# Designing a minibinder for an RES domain-containing protein from Sphaerotilaceae

Target sequence: MSSGALRAPGSDERFTVRTLHLDDVDHWYRIYAVTGRSAGMGPLSFNLGWGRSRFAPIQLSGAEAHTYYAASSLDCALLESVLHDIDLDRPSFFDLTLLKNYRVAKLRMHGSIQYVSFHSHDLPRLGLSRGQLIEALPADHHLTRAWARAALEQRVTAQAIGYTSRRNDAGRCLMLIEQRLPQPPFEIIDDASLGAAGRLRSSTLELISSLGIATL

Starting binder, 66 residues: SELEDILMEMFREDLELGRELISILTEDYLRNPDSEIGDMLREILRIAIKAEREVKREKYGYDDIY

The target site included a strand and loop surface around Pro91, Phe93 and Leu216, bordered by the charged Asp85, Asp87, Arg90 and Asp95. It extended to Arg52, Pro138 and His141, and to Tyr69, Glu80 and Ser81.

All structures and outcomes here came from a structural model and remain unverified by experiment. Each design was made from, and compared with, the best one so far, called the parent. Replacements were always in the binder. The first parent was the starting binder, which the model could not place reliably on the target.

## Design 1: Lys56 to Ala

Replacing Lys56 with Ala in the third helix was predicted to weaken binding. A long, positive side chain became a methyl group, but neither version had a dependable placement, so contacts could not explain the difference. Lys56 stayed.

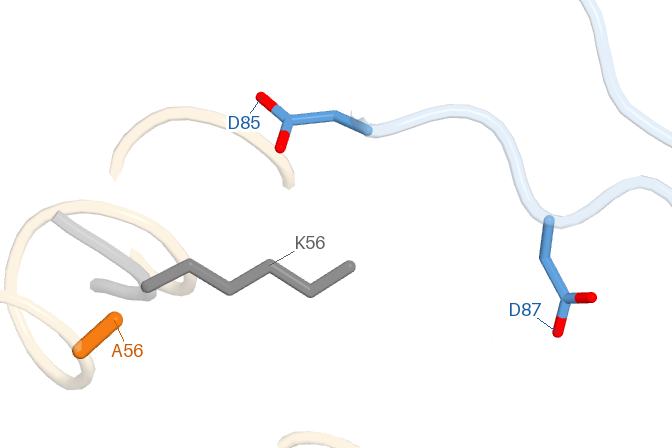
Lys56 to Ala with target Asp85 and Asp87, showing the old side chain in gray, the new one in orange and target residues in blue. These views use one predicted model apiece and draw its polar contacts as dashes; some don't hold up in repeat predictions, and the text doesn't count them.

## Design 2: Arg42 to Ala and Tyr66 to Trp

Together, Arg42 to Ala and Tyr66 to Trp were expected to enhance affinity. The binder now had a defined position, with Ala42 in the third helix resting against target Leu216 and the terminal Trp66 against target Tyr69, Glu80 and Ser81. A small side chain may have let the helix approach, and the broad indole ring may have anchored the tail, though this design could not separate the two. It became the parent.

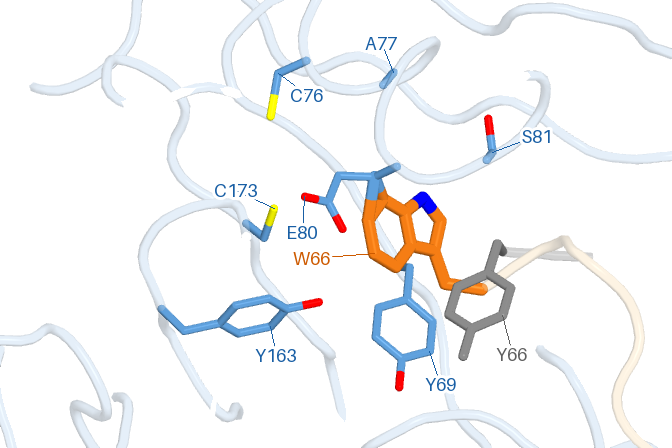
Tyr66 to Trp, with target residues including Tyr69, Glu80 and Ser81.

## Design 3: Trp66 to Tyr

Returning Trp66 to Tyr was predicted to weaken binding greatly. The complex became uncertain again even though Ala42 remained, which isolated the importance of Trp66. The smaller, more polar Tyr ring probably could not fill the space by target Tyr69, Glu80 and Ser81 as well. Trp66 was kept.

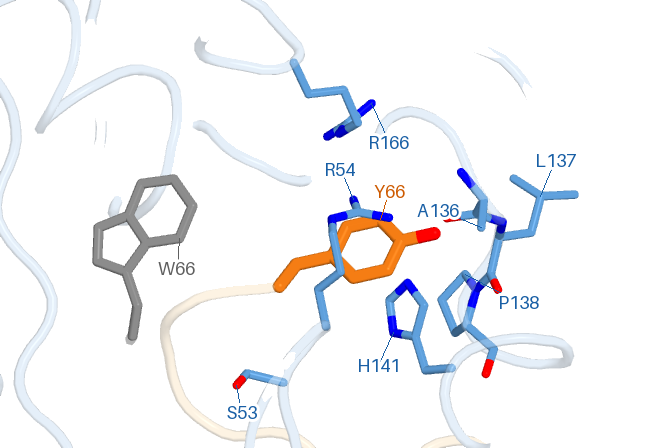
Trp66 to Tyr, laid onto the parent's pose, with target residues including Ser53, Pro138 and His141.

## Design 4: Arg53 to Ile and Tyr62 to Glu

Affinity was expected to fall with Arg53 to Ile and Tyr62 to Glu. In the third helix, Arg53 had touched target Leu98, whereas Ile met target Asp85, a poor partner for a hydrocarbon. In the tail, Tyr62 had lain against target Arg52 and Pro138; Glu kept Pro138 and hydrogen-bonded to target His141 but lost Arg52. Binder Arg57 gained a salt bridge to target Asp85, while binder Glu16 lost its own to target Arg90. The parent was unchanged.

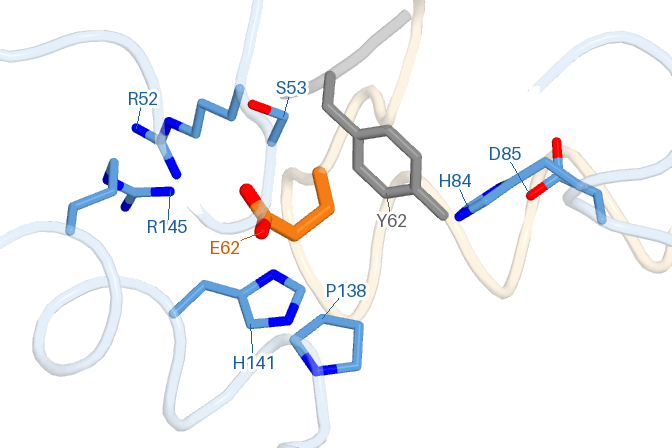
Tyr62 to Glu, with target residues including Arg52, Pro138 and His141.

## Design 5: Thr26 to Asn and Arg46 to Tyr

A large loss of binding strength was predicted for Thr26 to Asn with Arg46 to Tyr. Thr26, in the second helix, had rested on target Pro91 and Ser92. Arg46, in the third, had touched target Leu216 and formed a salt bridge with target Asp95. The design had no reliable placement, perhaps because Asn was too polar or because Tyr lacked the charge. Both were dropped.

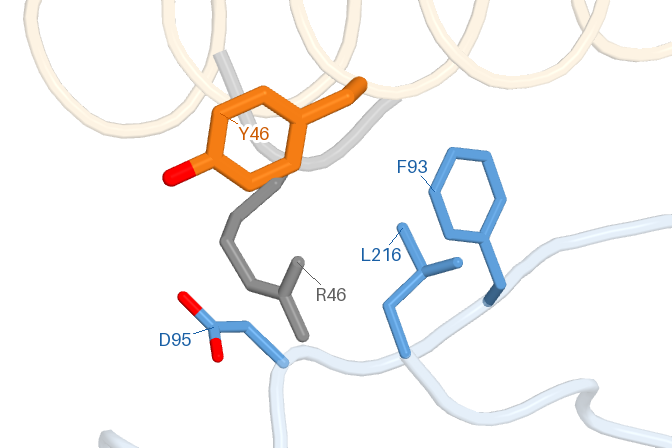
Arg46 to Tyr, with target Phe93, Asp95 and Leu216.

## Design 6: Glu16 to Gln and Tyr29 to Ala

Glu16 to Gln and Tyr29 to Ala, both in the second helix, were expected to reduce affinity. Gln removed the charge that had paired with target Arg90, and Ala removed the ring that had covered target Ala214. Either loss could have left the binder's position uncertain, and neither replacement was kept.

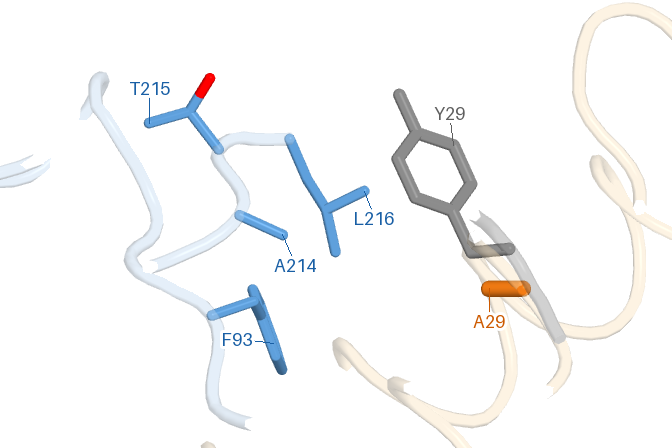
Tyr29 to Ala, with target Phe93, Ala214, Thr215 and Leu216.

## Design 7: Glu16 to Leu and Ile22 to Ala

Combining Glu16 to Leu with Ile22 to Ala was predicted to weaken binding sharply. The model could no longer settle on a complex. Leu, like Gln, could not form a salt bridge with target Arg90. Ile22 had only grazed target Pro91, but its bulk may have supported the binder's fold. The parent stood.

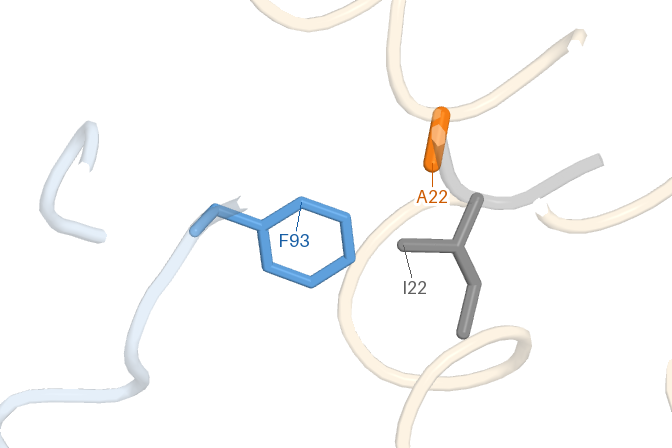
Ile22 to Ala, with target Phe93.

## Design 8: Lys56 to Gly and Tyr60 to Thr

Lys56 to Gly with Tyr60 to Thr was expected to reduce affinity greatly. Lys56 had formed a salt bridge with target Asp85, while Tyr60 had leaned on target Pro138 and hydrogen-bonded through its backbone to target Arg52. No dependable placement remained. Besides removing a charge and a ring, Gly and Thr may have loosened the end of the third helix. Both were discarded.

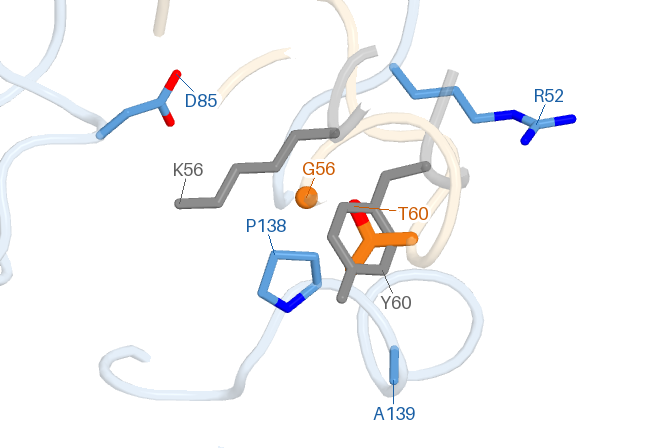
Lys56 to Gly and Tyr60 to Thr, with target Arg52, Asp85, Pro138 and Ala139.

## Design 9: Arg19 to His

On its own, Arg19 to His in the second helix was predicted to weaken binding. Arg19 had formed a salt bridge with target Asp87 and a hydrogen bond to the backbone of target Asp85. The shorter, mostly neutral His only brushed target Arg90. Those lost bonds apparently outweighed any relief from having two arginines close together, and Arg19 stayed.

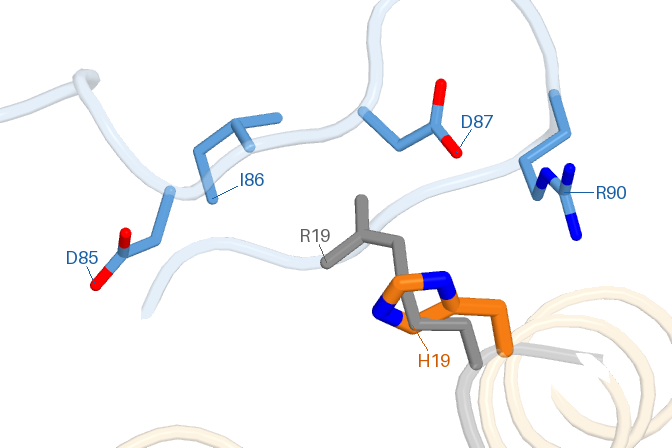
Arg19 to His, with target Asp85, Ile86, Asp87 and Arg90.

## Design 10: Arg19 to His and Asp63 to Glu

Pairing Arg19 to His with Asp63 to Glu was expected to reduce affinity relative to the parent. This time His19 hydrogen-bonded to target Asp87 and touched target Arg90, but the salt bridge was still missing. In the tail, Glu63 met target Gly51, where Asp had only skimmed target Trp50 and Arg52. These contacts seemed insufficient to replace the charge pair, and the design was set aside.

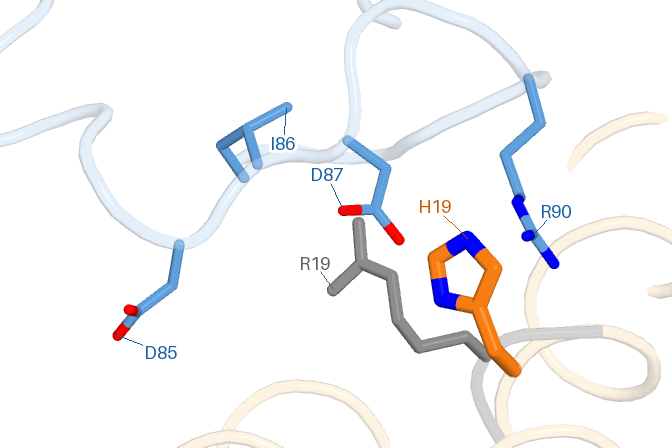
Arg19 to His in the double replacement, with target Asp85, Ile86, Asp87 and Arg90.

## Design 11: Arg46 to Val and Lys56 to Arg

Binding was predicted to be much weaker with Arg46 to Val and Lys56 to Arg. The binder's position became uncertain. Val could not reproduce the salt bridge to target Asp95, while Arg56 kept the charge that suited target Asp85 but changed its shape. Val was the likelier cause on chemical grounds, though it was not tested alone. Neither was retained.

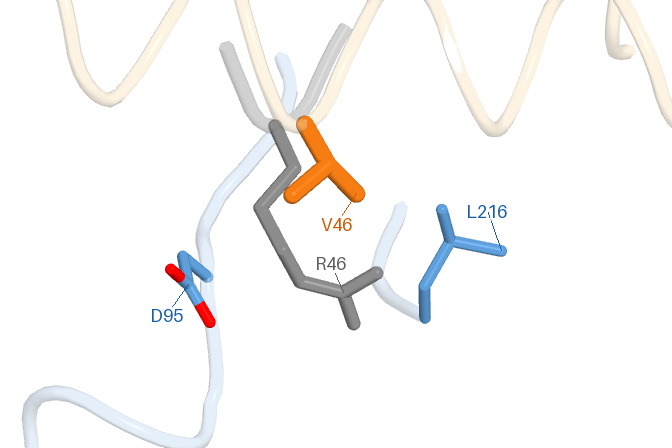
Arg46 to Val, with target Asp95 and Leu216.

## Design 12: Asp63 to Phe and Asp64 to Tyr

Two tail replacements, Asp63 to Phe and Asp64 to Tyr, were expected to reduce affinity. Both rings reached target His84, and Tyr64 hydrogen-bonded to target Asp85. However, the hydrogen bond from Asp64 to target Tyr102 disappeared, as did the contact between binder Tyr62 and target Pro138. The added bulk may have displaced the tail, and both aspartates were kept.

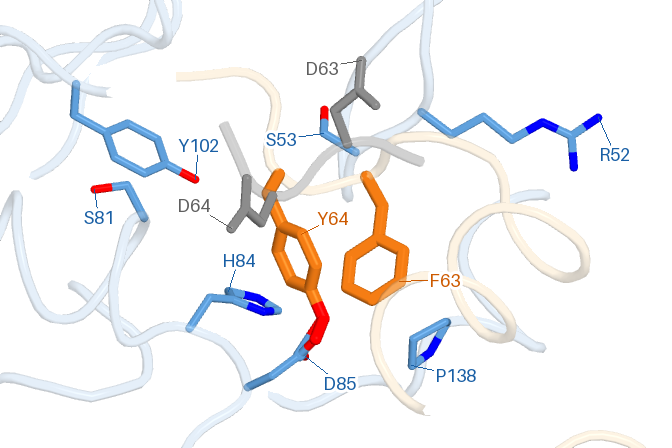
Asp63 to Phe and Asp64 to Tyr, with target residues including His84, Asp85 and Tyr102.

## Design 13: Arg46 to Phe and Gly61 to Glu

Weaker binding was predicted for Arg46 to Phe with Gly61 to Glu. Phe still touched target Asp95 and Leu216, but without a salt bridge. Gly61 had made a backbone hydrogen bond with target Arg52, whereas Glu made only glancing contact, and binder Tyr62 left target Pro138. The tail may have needed glycine's flexibility to turn here. The parent remained.

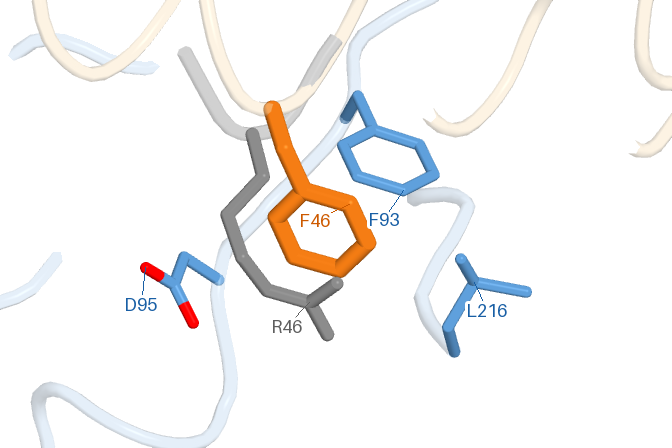
Arg46 to Phe, with target Phe93, Asp95 and Leu216.

## Design 14: Ile49 to Arg

Ile49 to Arg, in the third helix, was expected to enhance affinity greatly. Ile had simply rested against target Phe93. Arg kept that contact and added hydrogen bonds to target Ser92 and the Phe93 backbone, suggesting that this spot suited a long side chain with a polar tip. Binder Ile22, Leu45 and Tyr60 also gained contacts with target Phe93, Leu216 and Ala139, respectively, although binder Thr26 lost target Pro91. This design became the parent.

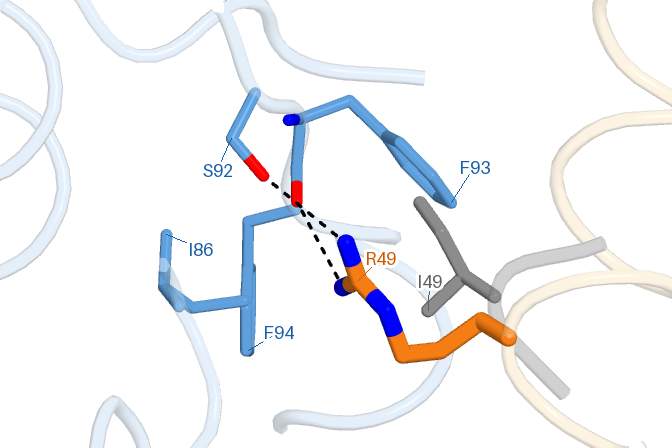
Ile49 to Arg, with target Ile86, Ser92, Phe93 and Phe94.

## Design 15: Thr26 to Val and Pro33 to Lys

Thr26 to Val together with Pro33 to Lys was predicted to strengthen binding. Thr26 had touched only target Ser92, while Val, with a methyl in place of the hydroxyl, also reached the nonpolar target Pro91 and Phe93. Loop position 33 made no lasting target contact in either form, though an indirect contribution remained possible. Binder Tyr62 gained contacts with target Arg52 and Ser53, and binder Arg49 lost its hydrogen bond to target Ser92. Both replacements were carried forward.

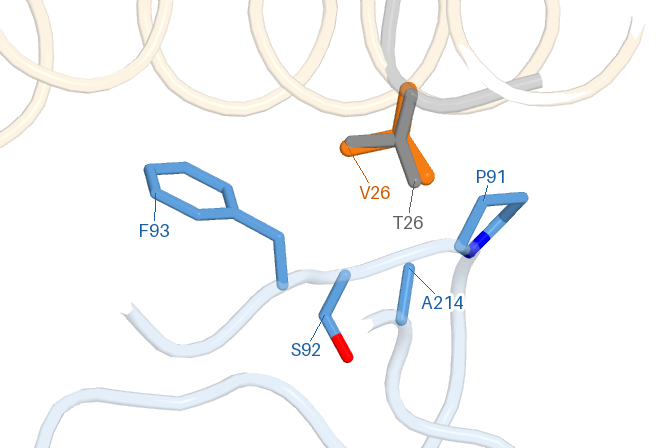
Thr26 to Val, with target Pro91, Ser92, Phe93 and Ala214.

## Design 16: Leu45 to Phe and Lys56 to Gln

A steep drop in affinity was expected from Leu45 to Phe with Lys56 to Gln. Leu45, in the third helix, had sat against target Phe93 and Leu216. Phe spread across target Ile86, Phe93, Phe94, Asp95 and Leu98 but left Leu216, and binder Ile22, Leu30 and Ala42 lost contacts, suggesting that the helices had shifted. Neutral Gln56 gave up the salt bridge to target Asp85. Neither replacement was adopted.

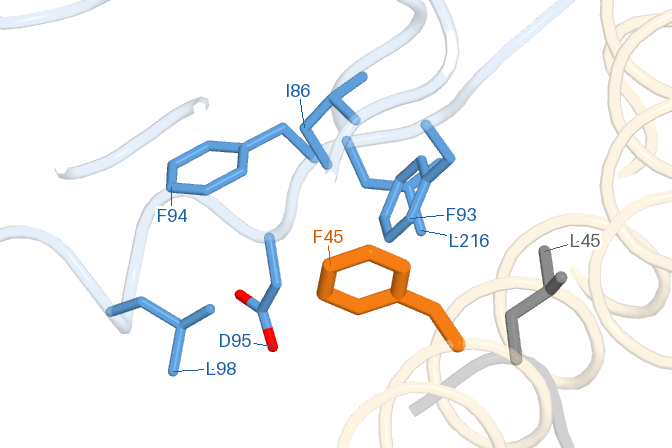
Leu45 to Phe, with target residues including Ile86, Phe93 and Leu216.

## Design 17: Leu45 to Arg

Leu45 to Arg alone was predicted to weaken binding severely. The model found no reliable placement, plausibly because a charge had been forced into the nonpolar space by target Phe93 and Leu216. One helical turn from Arg49, the same side chain had the opposite effect. Leu45 stayed.

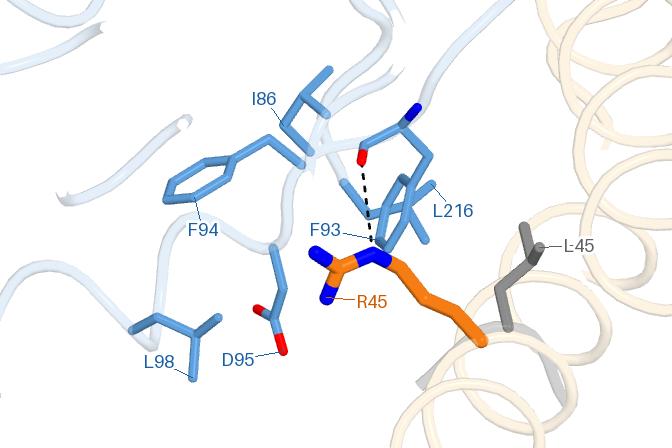
Leu45 to Arg, with target residues including Phe93, Leu98 and Leu216.

## Design 18: Tyr29 to Val and Gly61 to Asp

Tyr29 to Val with Gly61 to Asp was expected to reduce affinity substantially. Val still touched target Leu216, and Asp kept the backbone bond with target Arg52 while adding a salt bridge to target Arg37. These local contacts did not explain the result. Elsewhere, binder Ile22, Ser23 and Leu30 lost target Phe93, Arg90 and Ala214, respectively, hinting that the second helix had slipped. The parent was retained.

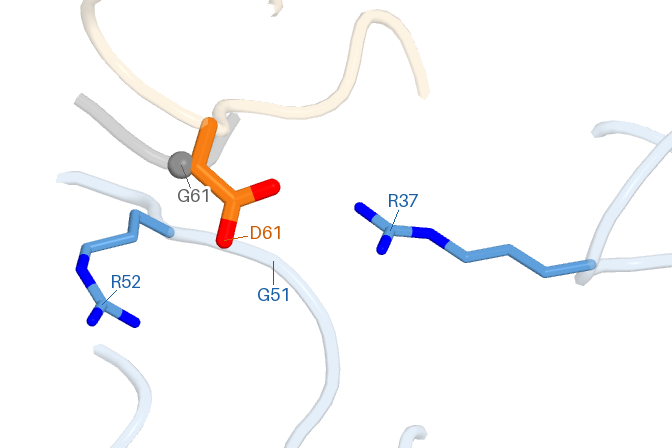
Gly61 to Asp, with target Arg37, Gly51 and Arg52.

## The final binder

Design 15 was the best overall, with a confidently modelled interface and much stronger predicted binding than the start. It carried Val26, Lys33, Ala42, Arg49 and Trp66.

Final sequence: SELEDILMEMFREDLELGRELISILVEDYLRNKDSEIGDMLAEILRIARKAEREVKREKYGYDDIW

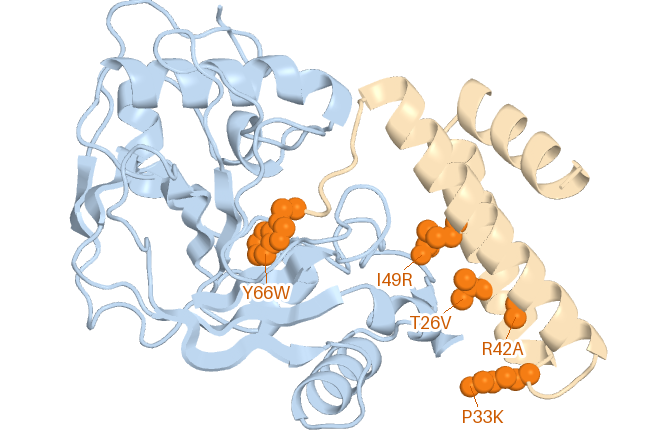
The final complex, with the target in pale blue, the binder in pale orange and side chains that differ from the start as orange spheres.

## What this target wants from a binder

The predictions favored a nonpolar center, with binder Ile22, Val26, Tyr29, Leu30, Ala42 and Leu45 covering target Pro91, Phe93, Ala214 and Leu216. Beside it, binder Arg49 combined contact with the target Phe93 ring and a hydrogen bond to its backbone.

Around that center they favored complementary charges: binder Glu16 for target Arg90, Arg19 for target Asp87, Arg46 for target Asp95, and Arg53 and Lys56 for target Asp85. At the binder's far end, they favored Tyr60 and Tyr62 against target Pro138, a flexible Gly61 by target Arg52, and a large Trp66 ring by target Tyr69, Glu80 and Ser81.

The clearest replacements to avoid, each predicted to weaken binding on its own, were Arg at binder position 45, Tyr at 66 and His at 19. Evidence against removing the other charges, shrinking Tyr29 or Tyr60, or adding bulk at 45, 61, 63 and 64 came mostly from paired replacements and was less certain. New contacts tended not to help when established ones were lost.